# Side-chain replacements in a nanobody against a Luteolibacter DUF4259 protein

An aspartate on a target helix marks this site, ringed by hydroxyl groups from the nanobody's CDR2. The target is a DUF4259 domain-containing protein from Luteolibacter, and the surrounding surface mixes acidic side chains with nonpolar patches. Nothing here is assayed: structures and effects on binding are all model predictions.

Target sequence: MGAWGTGCFENDDAMDWIWDLDDADDTTLLKDIFSGCIESKDYLEAPDGSIVIAAAGVVAALNGEPDEELPDGVTAYVEKIDTEPSADLKALATKAVKKVSGDSELKELWEEAGTLDEWLKAIAGLQKRLQ

Starting nanobody: QVQLVESGGGSVQAGGSLRLSCAASGTIDDDYIVGWFRQAPGKEREGVAALFALSGTGYYADSVKGRFTVSLDNAKNTVYLQMNSLKPEDTALYYCAARRGLSIALFLPRKYDYWGQGTQVTVSA

In silico complex, binder last:
């Protein structure tokens, strides 16, 4: 799992993924990640869930509702895009995050660690910041 | 299980074009991400392009944007990398790679499960 907190970027999978933002010039990557999660028939593995949550954290930052601390790569991307997320992108983010928090290996790992409630509280906060 | 075989490499002059092919032995369905990587002598393997099979969308490293295009031919189960306006710095061994799932750092080689053997691209000044 490689996580040190319940924040969107407080894990190794998220920190590996945000490098993809360096070369992104629009929000298409975010949309593909959410659509992939929503449409996949496979059980969502923990890295998949972590990246969906991180991508949603990026949408929240674009929405003017960033996490308290953002990795430099995310801050740079938000400044580069310099536009609010579309209603469709926010809806996709909300739906994908709901799927991760409903049934996924990531949820199971937080449950096994005994910290599921803390994680679900962070997810609820994220969902509000996507509105 | 997917087996990947690259072809289409060769030598060209700067400004030229090449098209690499990555033939897959299994079906690349919507749940796959396919990446193209390259490695020049003495350098680390670096990501060049990636494709989400679901959307057909290509993603590119800044160094190749506008010059390279990745695409999928579902009927042939083959991914292509069209390389235009080639430069000497594009000289490398090119690999295709694939991973099932959506959660990937697109340009991080260790995230990909299936790899081809590579095809050499040499661009002379």

Numbering is sequential along each chain and follows no antibody scheme. The aspartate is target D32, hydrogen-bonded to binder S55, T57 and Y59. CDR3 lies against target D16, D20, G36, C37 and D48. Each step makes replacements in the parent, the best binder so far.

## Step 1: Y59S+R100W

Per the model, binding after Y59S+R100W moves sharply downward from the parent. Binder Y59 rests on target T28 and L29, hydrogen-bonding to their backbone and to D32, while binder R100 pairs with target D42. Serine probably falls short of the tyrosine's partners, and tryptophan has no charge to offer. The variant has no reliable pose against which to check this.

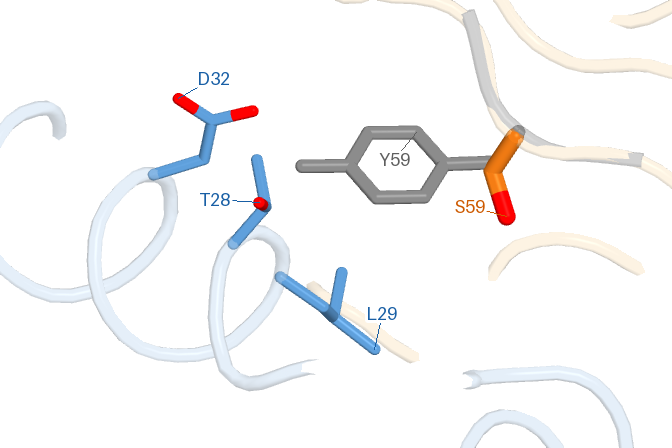
Y59S laid onto the parent's pose, with the old side chain gray, the new one orange, and target T28, L29 and D32 blue. Only one of the repeated predictions is pictured each time, with dashes for its possible hydrogen bonds; the text follows the consensus of the predictions, so the two can differ.

## Step 2: L54Q+L106F

Computed against the parent, L54Q+L106F is negative for binding. In CDR2, Q54 trades leucine's packing on target S35 and E39 for a hydrogen bond to E39. In CDR3, F106 keeps the contacts with target D20 and adds L29, and binder L102 gains a backbone hydrogen bond to target D48. The lost packing may outweigh these gains, though neither replacement is isolated.

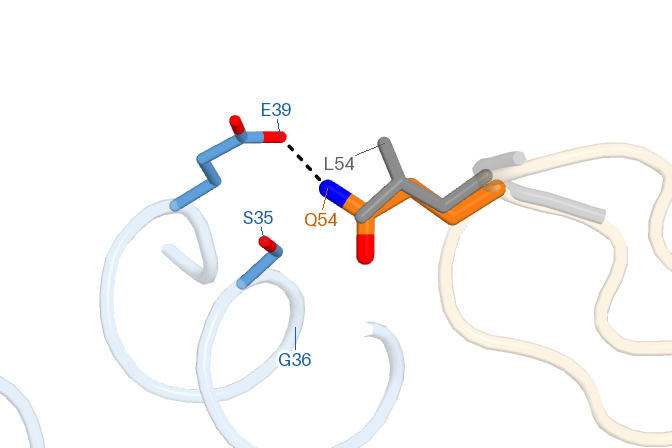
L54Q beside target S35, G36 and E39.

## Step 3: Y59W+A105T

Once Y59W+A105T is introduced, the predicted interaction weakens greatly. Tryptophan lacks the hydroxyl that Y59 offers target D32, and threonine adds a branch where CDR3's small A105 sits against target D16. Either could spoil the fit, but the variant cannot be placed with confidence.

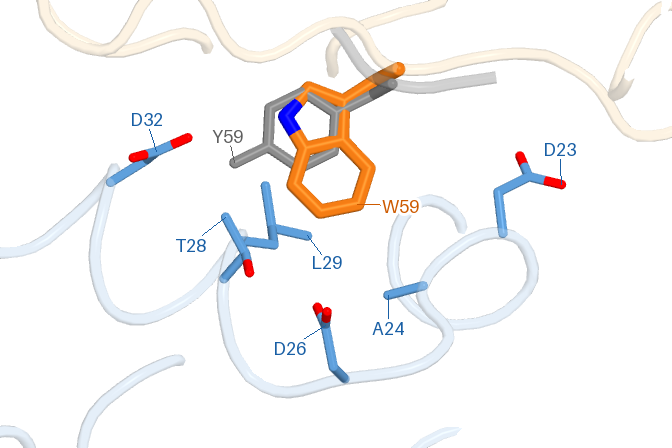
Y59W with target residues including T28, L29 and D32.

## Step 4: L102P+A105F

If L102P+A105F is applied, binding is expected to go far down. The parent's L102 covers target G36, C37 and D48. Proline may lose that coverage and bend CDR3, while phenylalanine may crowd target D16. Without a dependable pose, both remain inferences.

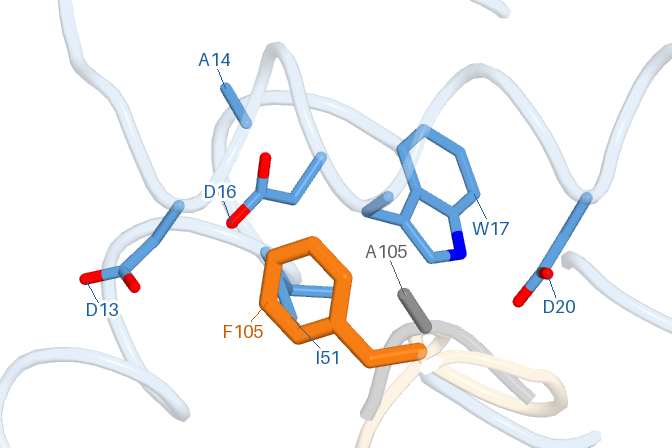
A105F laid onto the parent's pose near target D16, W17 and D20.

## Step 5: A53V+F107Y

The binder with A53V+F107Y is predicted to outbind the parent and takes its place. CDR2 position 53 makes no lasting target contact before or after, and either ring at CDR3 position 107 only grazes target D20 and D23. Binder L102 gains a backbone hydrogen bond to target D48, but it does so in step 2 as well, so the contacts leave the gain unexplained.

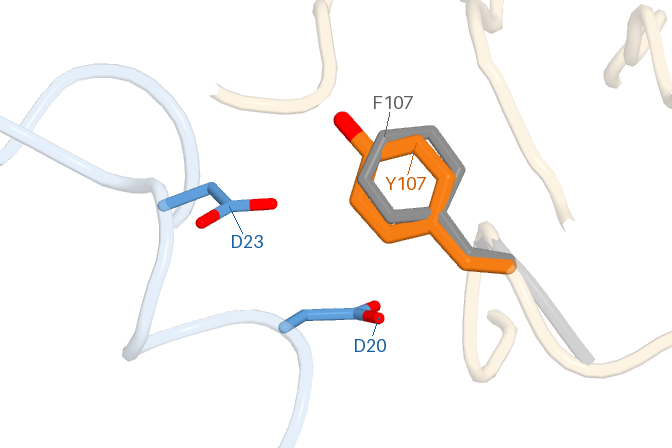
F107Y beside target D20 and D23.

## Step 6: Y59L+R100N

If Y59L+R100N is introduced, the computed verdict is severe impairment. The pose shifts, and L59 lies against target E39 instead of T28, L29 and D32. Neutral N100 loses the salt bridge to target D42, and binder L54 leaves E39. The tyrosine and arginine may both help hold the nanobody in register.

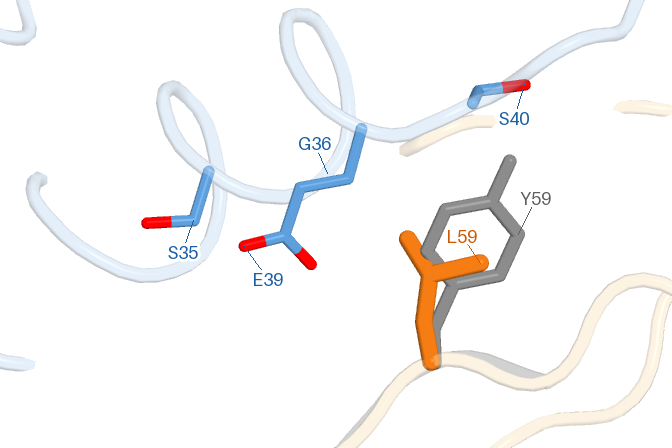
Y59L near target S35, G36, E39 and S40, with the parent laid onto the new pose.

## Step 7: G101W+L106S

After G101W+L106S, modelled binding moves steeply downward. Where CDR3's glycine only brushes target D48, W101 packs against I33, G36 and C37. However, S106 gives up leucine's packing and backbone hydrogen bond at target D20, binder L102 leaves G36, and binder T57 loses its bond to D32. The tryptophan may gain its contacts at its neighbour's expense, while serine may loosen the loop.

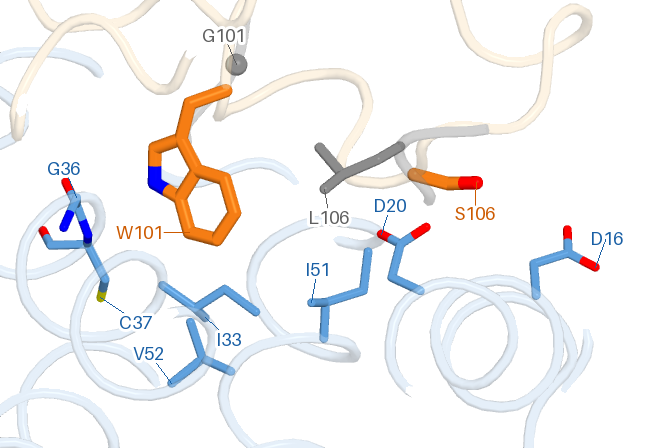
G101W+L106S with target residues including D20, I33, G36 and C37.

## Step 8: Y59E+L106G

Computed against the parent, Y59E+L106G is strongly negative for binding. Glutamate would put a negative charge where tyrosine hydrogen-bonds to target D32, and glycine removes the side chain lying on target D20. Repulsion and a floppier CDR3 are plausible causes, but no trustworthy pose emerges.

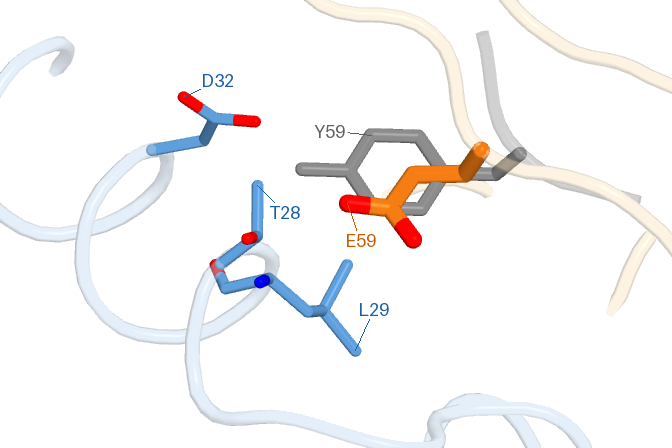
Y59E with target T28, L29 and D32.

## Step 9: L54N+L102Q

With L54N+L102Q in place, the modelled interaction weakens drastically. In this parent, L54 rests on target E39 and L102 touches target G36, C37, S40, L44 and D48. Polar amides probably substitute poorly for that packing, though the variant's placement is uncertain.

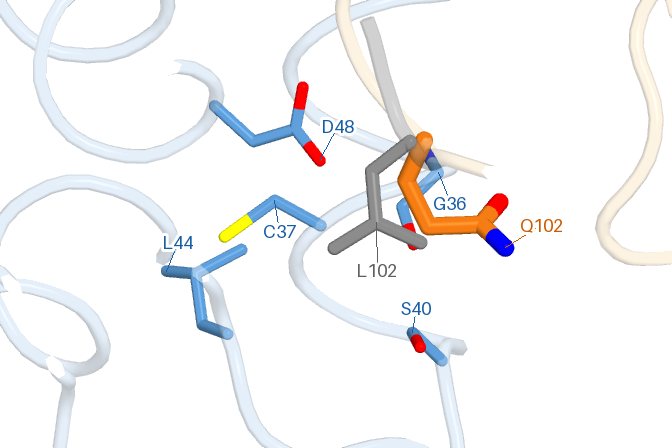
L102Q with target G36, C37, S40, L44 and D48.

## Step 10: F52L+S103D

If F52L+S103D is applied, predicted binding goes down by a wide margin. Binder F52 lies on target L29 and D32, and binder S103 on target I33 and I51. Neither replacement keeps a steady contact. The pose shifts, breaking the links from binder S55, Y59 and R99 to target D32, T28 and D48, respectively. Leucine may lack the ring's reach, and aspartate likely suits neither the isoleucines nor their acidic surroundings.

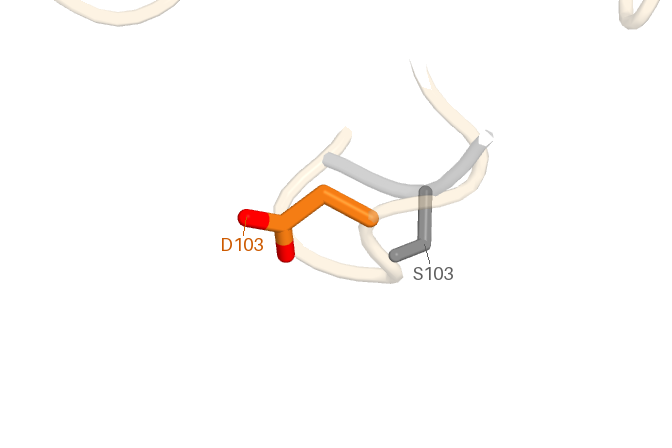
S103D with the parent laid onto the new pose and no target residue near enough to draw.

## Step 11: Y59R+L106Y

The binder with Y59R+L106Y is predicted to underperform the parent badly. R59 keeps the contacts with target T28 and L29 and forms a salt bridge with D32, but binder T57 loses its own bond to D32. Y106 scarcely reaches target D20, although binder I104 picks up a backbone bond there. A complementary charge is apparently not enough to carry this pair.

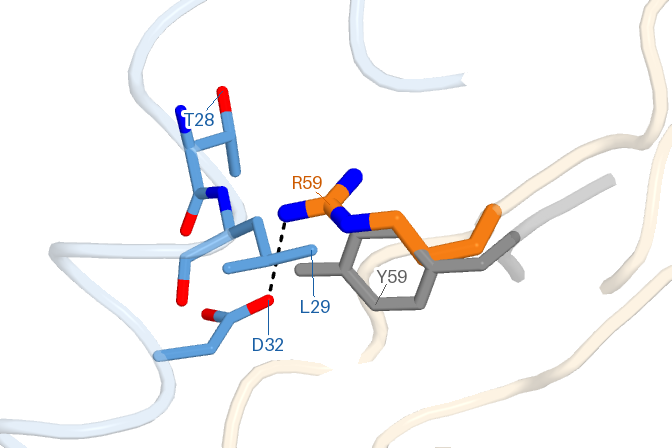
Y59R beside target T28, L29 and D32.

## Step 12: S55I+L102G

For S55I+L102G, the model's verdict on binding is heavy impairment. Isoleucine cannot supply S55's hydroxyl to target D32, and glycine strips away the leucine covering the patch around target C37. No convincing pose results, and either loss could be responsible.

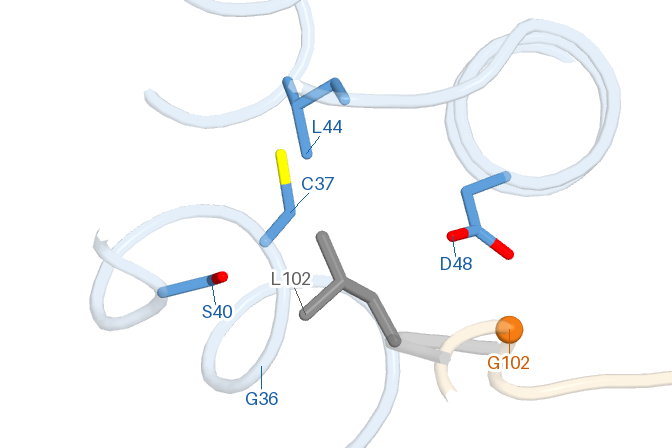
L102G laid onto the parent's pose by target G36, C37, S40, L44 and D48.

## Step 13: D31F+A105S

Per the model, binding after D31F+A105S moves upward, and this variant becomes the parent. In CDR1, D31 sits close to the like-charged target D42, whereas F31 is neutral and packs against E39 and S40. Position 105 stays small and exchanges packing on target D16 for a backbone hydrogen bond to D20. Relieved repulsion, new packing and the new bond may all contribute.

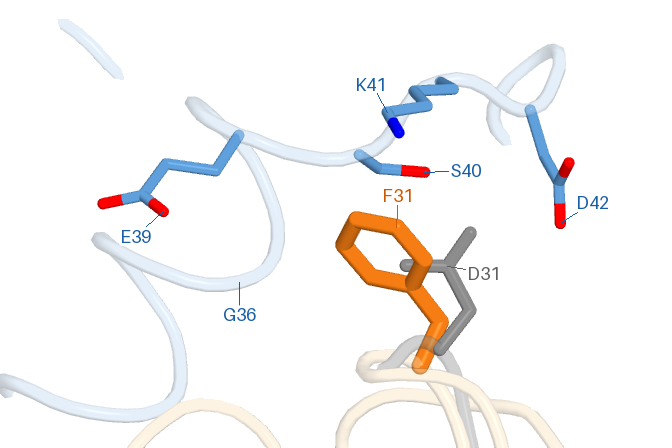
D31F with target residues including E39, S40 and D42.

## Step 14: I104V+Y107N

Computed against the parent, I104V+Y107N is roughly flat for binding, so the parent stays. V104 keeps the backbone bond to target D20 but no longer reaches L29. Y107, which in this parent leans on target W19 and D23 and hydrogen-bonds to D23, gives way to an asparagine bonded to W19's backbone. That bond may compensate, or the lost contacts may matter little.

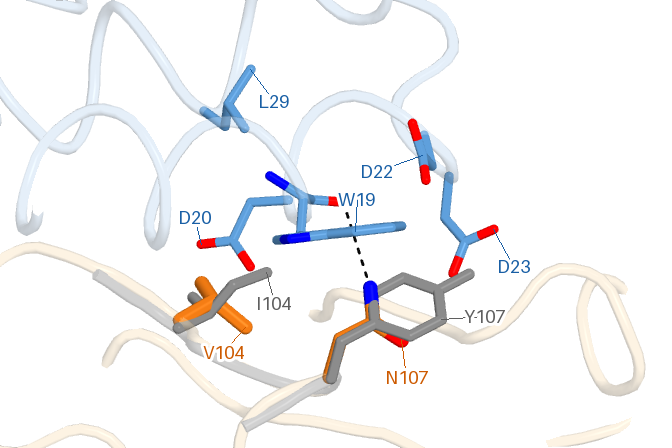
I104V+Y107N with target W19, D20, D22, D23 and L29.

## Step 15: F31T+L54R

Once F31T+L54R is introduced, the predicted interaction strengthens, and both replacements are kept. Where leucine only rests on target E39, R54 forms salt bridges with D32 and E39, hydrogen-bonds to D32's backbone, and lies along S35, G36 and E39. T31 gives up phenylalanine's packing and just skims target D42, while binder S103 gains a hydrogen bond to target D20. Arginine's long stem and positive tip plausibly suit this acidic helix, though its effect is not separated from that of F31T.

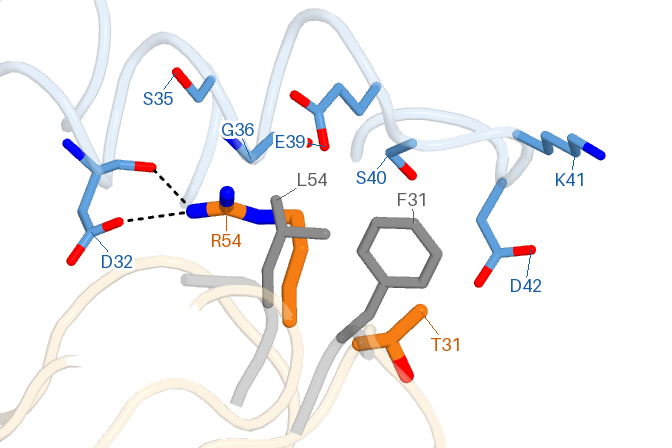
F31T+L54R with target residues including D32, S35, E39 and D42.

## The design with D31T+A53V+L54R+A105S+F107Y

The best design comes from step 15 and builds on steps 5 and 13. It is predicted to bind far better than the start, with a confidently modelled interface.

Final nanobody: QVQLVESGGGSVQAGGSLRLSCAASGTIDDTYIVGWFRQAPGKEREGVAALFVRSGTGYYADSVKGRFTVSLDNAKNTVYLQMNSLKPEDTALYYCAARRGLSISLYLPRKYDYWGQGTQVTVSA

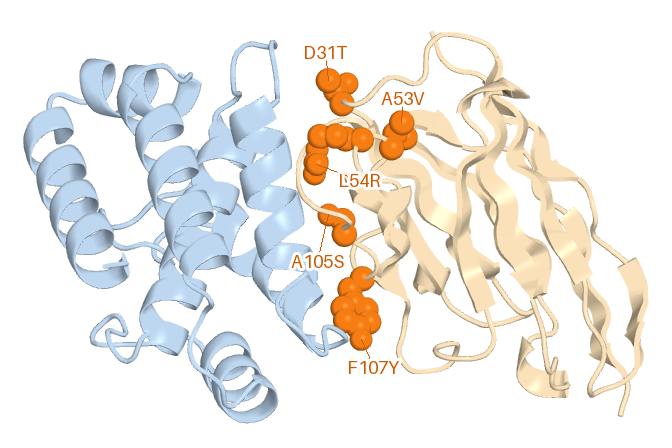
The final complex, with the target pale blue, the binder pale orange, and side chains that differ from the start as orange spheres.

## What this target wants from a binder

Because replacements come in pairs, preferences at single positions are inferred. In CDR2, the predictions favor aromatic F52 and Y59 over target L29, the hydroxyls of S55 and Y59 on target D32, and a long, positive R54 spanning target D32 and E39. In CDR1, they favor a neutral residue at position 31, near target D42.

In CDR3, they favor leucine at 102 on the patch around target C37, small uncharged residues at 103 and 105 near target D20, and retention of L106, although it makes no steady contact in the final model. Binder R100 pairs with target D42, and binder R110 and K111 with target D16. Positions 104 and 107 appear more tolerant.

The predictions argue against replacing binder Y59, L102 or L106, since every pair that does so fares worse. They also discourage adding bulk at 105, removing R100's charge, or bringing new acidic side chains to this already acidic surface.